Interviewer: How does a binder grip a surface where greasy aromatic rings sit among acidic side chains? That is the problem at this site on MioC from Microbacteriaceae.

The target sequence is MRMIALFGTESGNAEDAARAIAKELPDLAIEVENMADAAPDDIDRDAFYFITCSTHGGGELPGFAQFLHDDLDDLNPDLTGLRYAMFGLGDTTYEKSYNRGSHEFDELLTRLGAQRVGPFGEHDVMSRQDPAASAAAWARAVVDELRP

Our 92-residue starting minibinder is SKPKKLHRETLEVILEISEDSKKLESEEEKEMVKEVMKELRKHLYKAKKTGNFEEAKEKIKEVAKEIGKKSKEVLEFIQPYIERMVELIDKN

Backbone model:
């Protein structure tokens, strides 16, 4: 099964998270991909996706993540059989919109028939915790659920 | 690969459309630009898959022509970006 870490970033934190996941789990040969290079038809229903995505203070997805979200929503493909995990990077200063973009992306994928594996990962960029370490620990929990 | 690189470069132009459209005063114009961007992305996605960016170039020009029938203001706004995408395709 192909394993892909697909990131949507504005400031680089989601990319750092995706690369940390791949580094943490080297035996899985995780491919790191940018949503800016993705198209809806590139989604491989037989692969597993670690999705890392930031949210703007207003609750919006980063530009290319917003494009991919909107185009998946419009195309309305059948994603039955697709398994993924979601890791959101947000800012708790924006309490009401905290990680809203990544939650909306998660809800879209589920609505299209995909199955989320493991906990919804969340990282507060205002915390003292390293987003790379947070993503790596989360990814281990995801793999434990994927391969119980 | 050249299709992946060209896809990325043209998508970056569309991202600039998105950012600059925030300056438009009319919500109707903003919604028209959103639809234009969606149509542009559809043609570029197809081109990435098929490698046929010459067809995408023709479709991109057609999107501009069709929006011009609906709004001269939106056409005027997007036209420089359309030209940049065409130039990127012609260069490759």
């Amino acid at each position: 099964m192909r394993m892909i870490a697909l990131f949507g970033t504005e400031s680089g934190n989601a990319e750092d998270a995706a690369r940390a996941i791949a580094k943490e789990l080297p035996d899985l040969a995780i491919e790191v991909e940018n949503m800016a290079d993705a198209a809806p038809d590139d989604i491989d229903r037989d692969a597993f996706y670690f999705i890392t995505c930031s949210t703007h203070g207003g609750g919006e997805l980063p530009g290319f993540a917003q494009f991919l979200h909107d185009d998946l929503d419009d195309l309305n493909p059948d994603l039955t059989g697709l398994r993924y995990a979601m890791f959101g990077l947000g800012d708790t200063t924006y309490e009401k919109s905290y990680n809203r973009g990544s939650h909306e992306f998660d809800e879209l994928l589920t609505r299209l028939g995909a199955q989320r594996v493991g906990p919804f990962g969340e990282h507060d960029v205002m915390s003292r915790q390293d987003p790379a370490a947070s993503a790596a620990a989360w990814a281990r929990a995801v793999v434990d659920e994927l391969r119980p | 690969s050249k299709p992946k690189k060209l896809h990325r470069e043209t998508l970056e132009v569309i991202l600039e459309i998105s950012e600059d459209s925030k300056k438009l005063e009319s919500e109707e114009e903003k919604e028209m630009v959103k639809e234009v961007m969606k149509e542009l992305r559809k043609h570029l996605y197809k081109a990435k898959k098929t490698g046929n960016f010459e067809e995408a170039k023709e479709k991109i020009k057609e999107v501009a022509k069709e929006i011009g029938k609906k709004s001269k203001e939106v056409l005027e706004f997007i036209q420089p970006y359309i030209e940049r995408m065409v130039e990127l395709i012609d260069k490759n």

Designer: The binder's first helix lies across the target's Phe64 and Phe67, while its second faces Asp42, Asp71 and Asp74. The structures and outcomes here all come from computation, with no assay behind them. Each variant is compared with the template, the best design so far.

Interviewer: What's the verdict on Arg41→Pro in the binder's second helix?

Designer: Unfavourable, with much weaker predicted binding. Arg41 rests against the target's Phe67 and forms a salt bridge with Asp71. Proline has no charge and tends to disrupt helices, and the variant finds no reliable binding position.

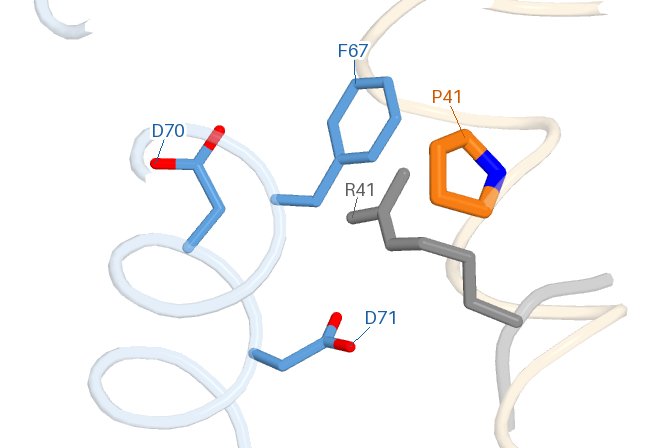
Arg41→Pro near the target's Phe67, Asp70 and Asp71, with the old side chain gray, the new one orange and target residues blue. Dashes in these pictures mark polar contacts in a single prediction; only those that persist from model to model count as bonds in the text.

Interviewer: Does Arg41→Ile retain, exceed or fall short of the template's binding?

Designer: It falls far short in the prediction, again without a dependable placement. Isoleucine is hydrophobic enough for an aromatic neighbour but cannot pair with the target's Asp71.

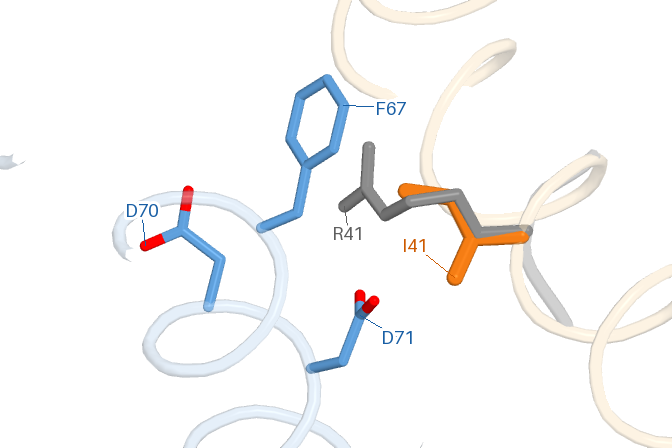
Arg41→Ile, laid onto the template's pose, near the target's Phe67, Asp70 and Asp71.

Interviewer: What verdict would you give Leu15→Val, in the first helix?

Designer: Unfavourable; predicted binding goes down. Valine touches the same target residues as leucine, Gly63, Phe64 and Phe67, and salt bridges even appear elsewhere. The contacts alone don't explain the drop, though a shorter, beta-branched side chain may fit less snugly.

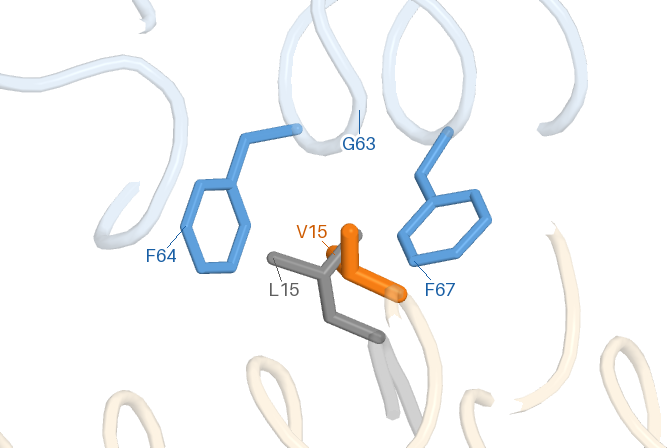
Leu15→Val beside the target's Gly63, Phe64 and Phe67.

Interviewer: Does Arg41→Leu show enhanced affinity?

Designer: No, predicted affinity is greatly diminished, and the docking is uncertain. Leucine suits helices, so backbone strain is unlikely to be the whole story here. The missing salt bridge to the target's Asp71 looks more important.

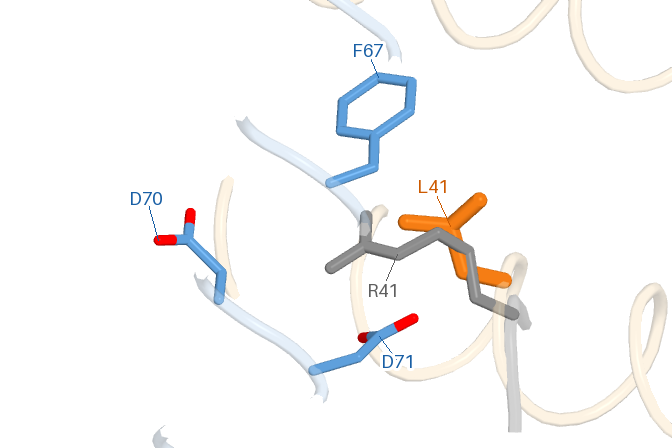
Arg41→Leu near the target's Phe67, Asp70 and Asp71.

Interviewer: And the verdict on Arg41→Ala?

Designer: Unfavourable, with far weaker modelled binding and no trustworthy arrangement of the complex. Alanine gives up both the charge and the long stem that meets the target's Phe67.

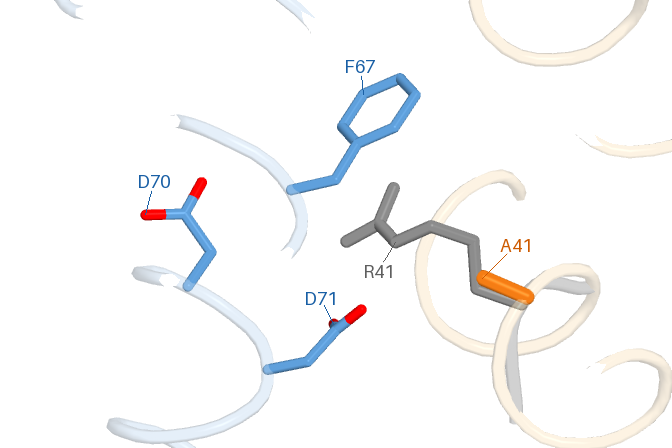
Arg41→Ala, laid onto the template's pose, near the target's Phe67, Asp70 and Asp71.

Interviewer: Where does Arg41→Tyr stand against the template?

Designer: Far short of it in predicted binding, with the placement again unresolved. Tyrosine offers a ring and a hydrogen-bond donor but no positive charge. I infer that this position needs arginine's combination of reach and charge.

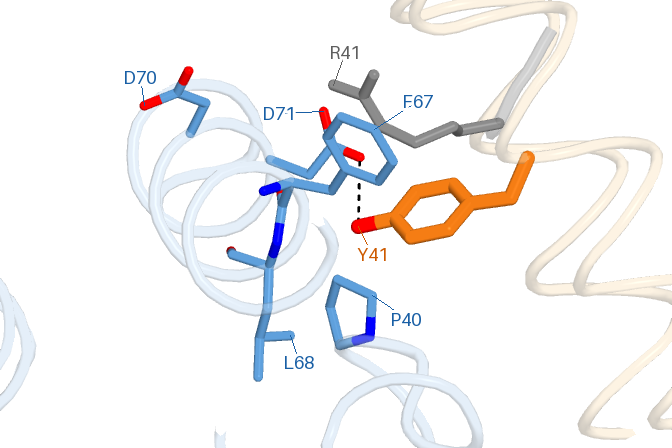
Arg41→Tyr among the target's Pro40, Phe67, Leu68, Asp70 and Asp71.

Interviewer: How would you judge Leu11→Asn, in the first helix?

Designer: Favourable; predicted binding goes up, and this becomes the template. Leucine touches the target's Phe64, whereas asparagine touches Phe67 too. The binder's Glu12 also meets Phe64, Ser18 leaves Phe67, and Tyr45 trades its hydrogen bond with the target's Asp71 for one with the Asp41 backbone. The smaller, polar residue may let the helices settle differently.

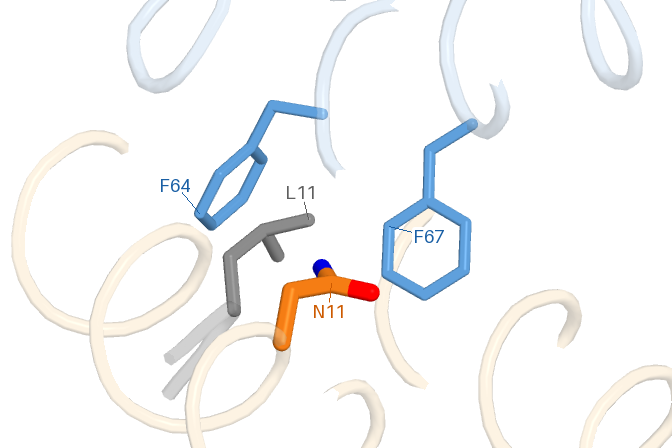
Leu11→Asn beside the target's Phe64 and Phe67.

Interviewer: Does Ser18→Ala, further along that helix, enhance affinity?

Designer: No, computed affinity is sharply diminished. Serine has no stable contact in this template, and alanine gains one with the target's Phe67. However, the binder's Asn11 loses Phe67, and Lys48 loses the target's Ala39 and its salt bridge to Asp41. The cost may lie in those indirect changes.

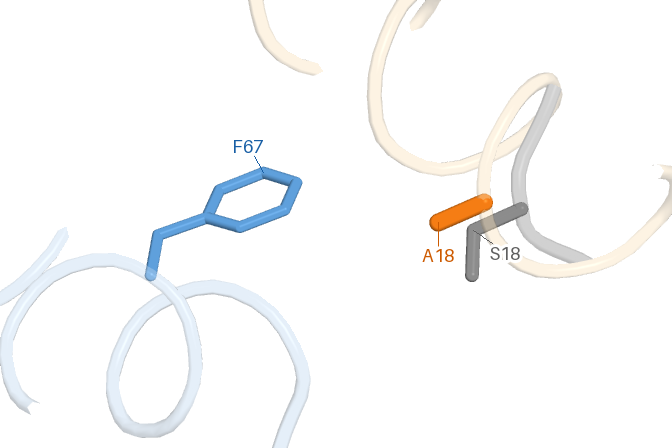
Ser18→Ala beside the target's Phe67.

Interviewer: What's the verdict on Leu15→Phe?

Designer: Unfavourable, with much weaker binding expected. The ring keeps the target's Gly63 and Phe64 but loses Phe67, as does the binder's Asn11. Shape seems to matter here beyond hydrophobicity.

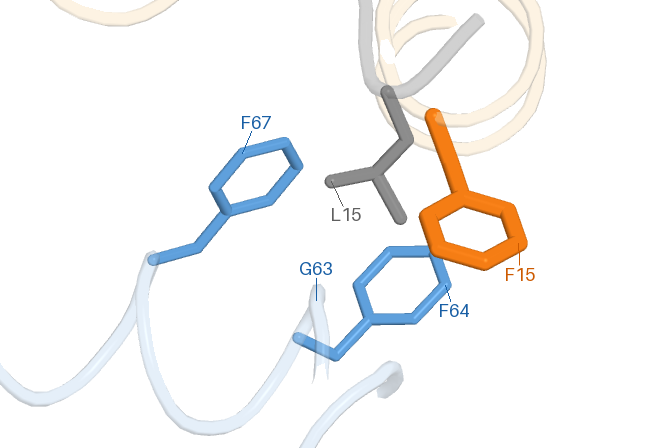
Leu15→Phe beside the target's Gly63, Phe64 and Phe67.

Interviewer: Does Lys4→Gln, near the start of the first helix, match, beat or trail the template?

Designer: It trails badly in the prediction. Lysine lies against the target's Asp37 and forms a salt bridge with Asp42. Neutral glutamine only grazes Asp37, and the binder's Glu12 loses the target's Phe64. Positive charge probably anchors this end of the helix.

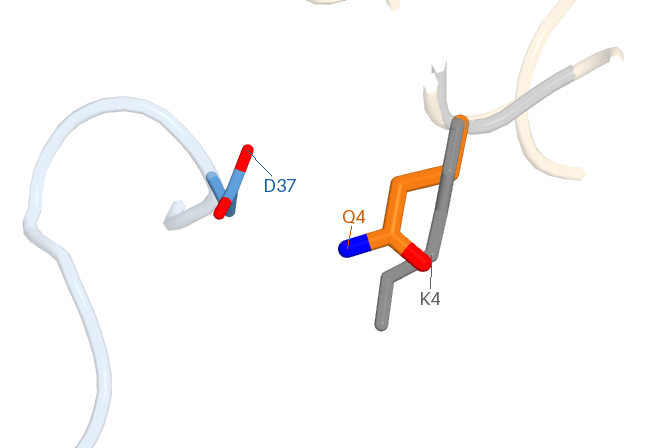
Lys4→Gln near the target's Asp37, with the old binder laid onto the new pose.

Interviewer: What verdict would you give Leu15→Ile?

Designer: Unfavourable; predicted binding goes down steeply. Isoleucine still meets the target's Gly63, Phe64 and Phe67, but the binder's Tyr45 loses Pro40 and Leu75, despite new polar contacts elsewhere. Isoleucine is leucine's size but branches nearer the backbone, which again suggests that shape matters.

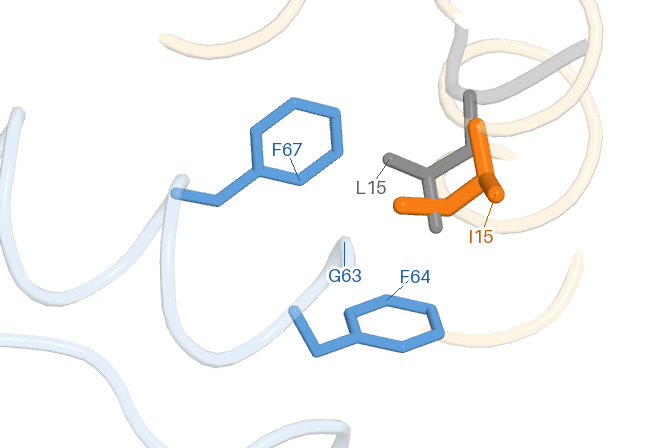
Leu15→Ile beside the target's Gly63, Phe64 and Phe67.

Interviewer: Does His7→Phe, in the first helix, show enhanced affinity?

Designer: Yes, enhanced in the prediction, so it joins Asn11 in the template. Histidine only brushes the target's Ala39, while phenylalanine lies against Asp37 and Ala38. The binder's Lys4 now pairs with the target's Glu33, Asn11 leaves Phe67 and hydrogen-bonds to the Ala36 backbone, and Ser18 regains Phe67. The larger, less polar ring plausibly seats this end better.

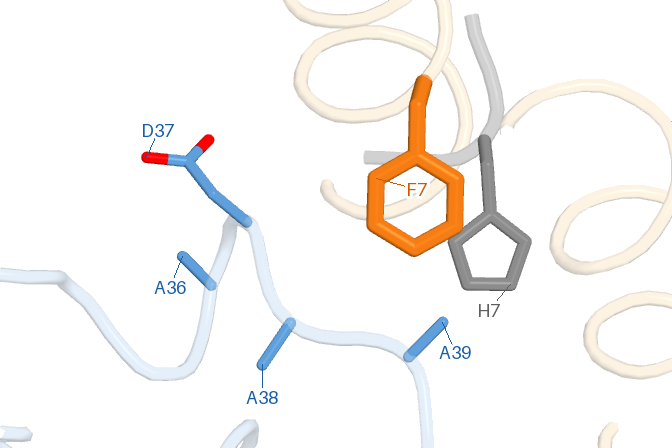
His7→Phe near the target's Ala36, Asp37, Ala38 and Ala39.

Interviewer: What's the verdict on Lys49→Arg, in the second helix?

Designer: Neutral. Predicted binding is essentially unchanged, so lysine stays. Both form a salt bridge with the target's Asp41, suggesting either positive group serves.

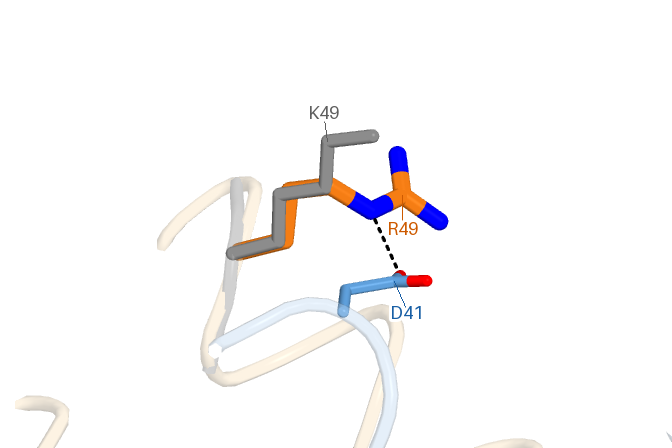
Lys49→Arg beside the target's Asp41.

Interviewer: On this template, does Ser18→Ala retain, exceed or fall short of its binding?

Designer: It roughly retains the predicted binding, and serine stays. Both residues touch the target's Phe67. The same substitution is costly before Phe7 arrives, so its effect appears to depend on how the helix is seated.

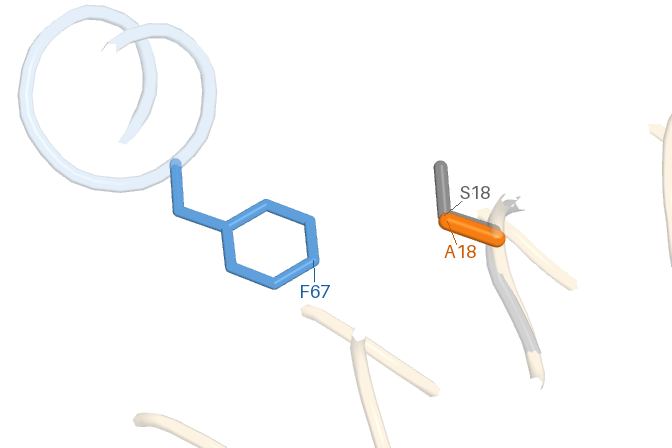
Ser18→Ala beside the target's Phe67.

Interviewer: How would you judge Asn11→Asp?

Designer: Unfavourable; modelled binding goes far down and the binder shifts. Aspartate keeps the target's Phe64 and touches Ala36, but hydrogen-bonds to Asn34 instead of the Ala36 backbone. The binder's Phe7 loses Asp37 and Ala38, and Lys4 loses Glu33. Aspartate lacks the amide's hydrogen-bond donor and brings negative charge to an acidic surface; either could be responsible.

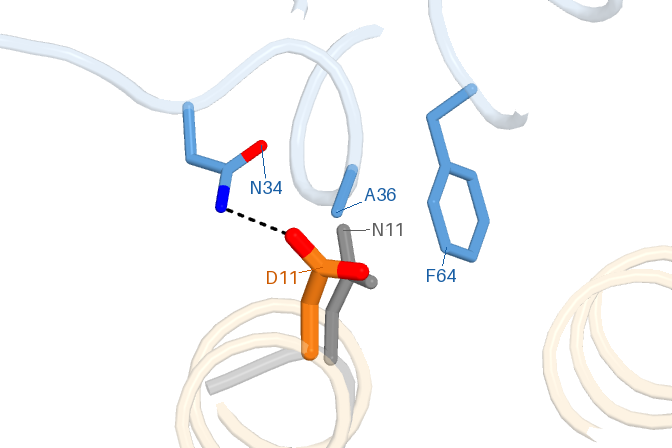
Asn11→Asp near the target's Asn34, Ala36 and Phe64, with the old binder laid onto the new pose.

Interviewer: Does Ile14→Leu, in the first helix, enhance affinity?

Designer: No, predicted affinity is comparable, so isoleucine stays. Both lean on the target's Phe67, and this position seems less particular about branching than position 15.

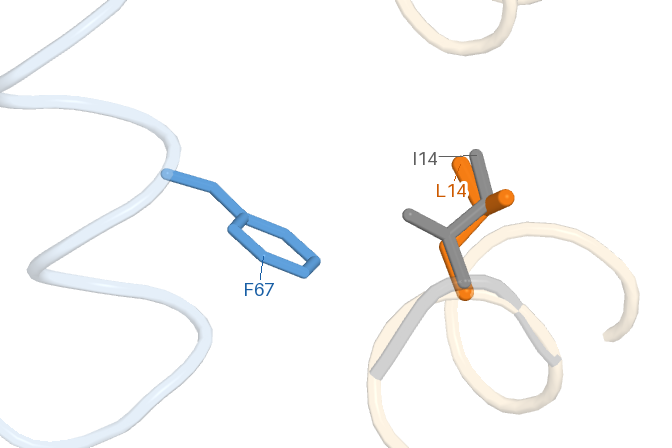
Ile14→Leu beside the target's Phe67.

Interviewer: Which design comes out best overall?

Designer: The one carrying His7→Phe + Leu11→Asn. It is predicted to bind far better than the start, with a confidently modelled interface.

Its sequence is SKPKKLFRETNEVILEISEDSKKLESEEEKEMVKEVMKELRKHLYKAKKTGNFEEAKEKIKEVAKEIGKKSKEVLEFIQPYIERMVELIDKN

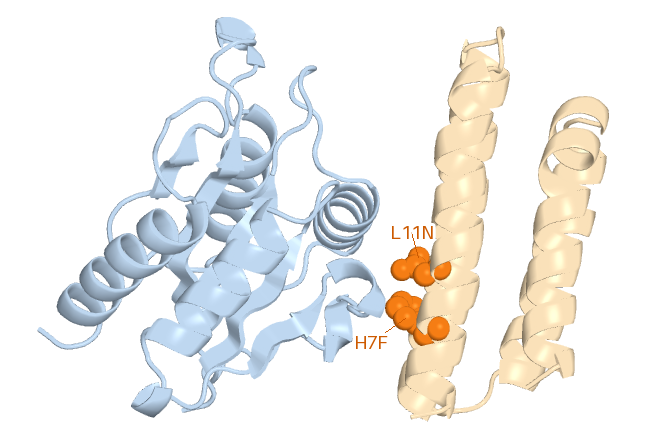
The whole final complex, with the target pale blue, the binder pale orange and side chains that differ from the start as orange spheres.

Interviewer: So what does this target want from a binder?

Designer: The predictions favour positive side chains facing its acids, especially Arg41, reaching past the target's Phe67 to Asp71, and Lys4, near Glu33 and Asp37. Lysine or arginine serves at position 49. The binder's Arg8, Lys38 and Lys48 add salt bridges, and Tyr45 hydrogen-bonds to the target's Asp71, though none of those four is varied here.

Over the target's aromatic patch, the predictions favour leucine at binder position 15, with isoleucine or leucine at 14. Serine is the safer choice at 18, since alanine is tolerated only in the Phe7 template. Beside the target's Ala36 to Ala38, they favour phenylalanine at 7 and a neutral amide, asparagine, at 11. They argue against neutral replacements at 4 and 41, beta-branched or aromatic residues at 15, and a negative charge at 11.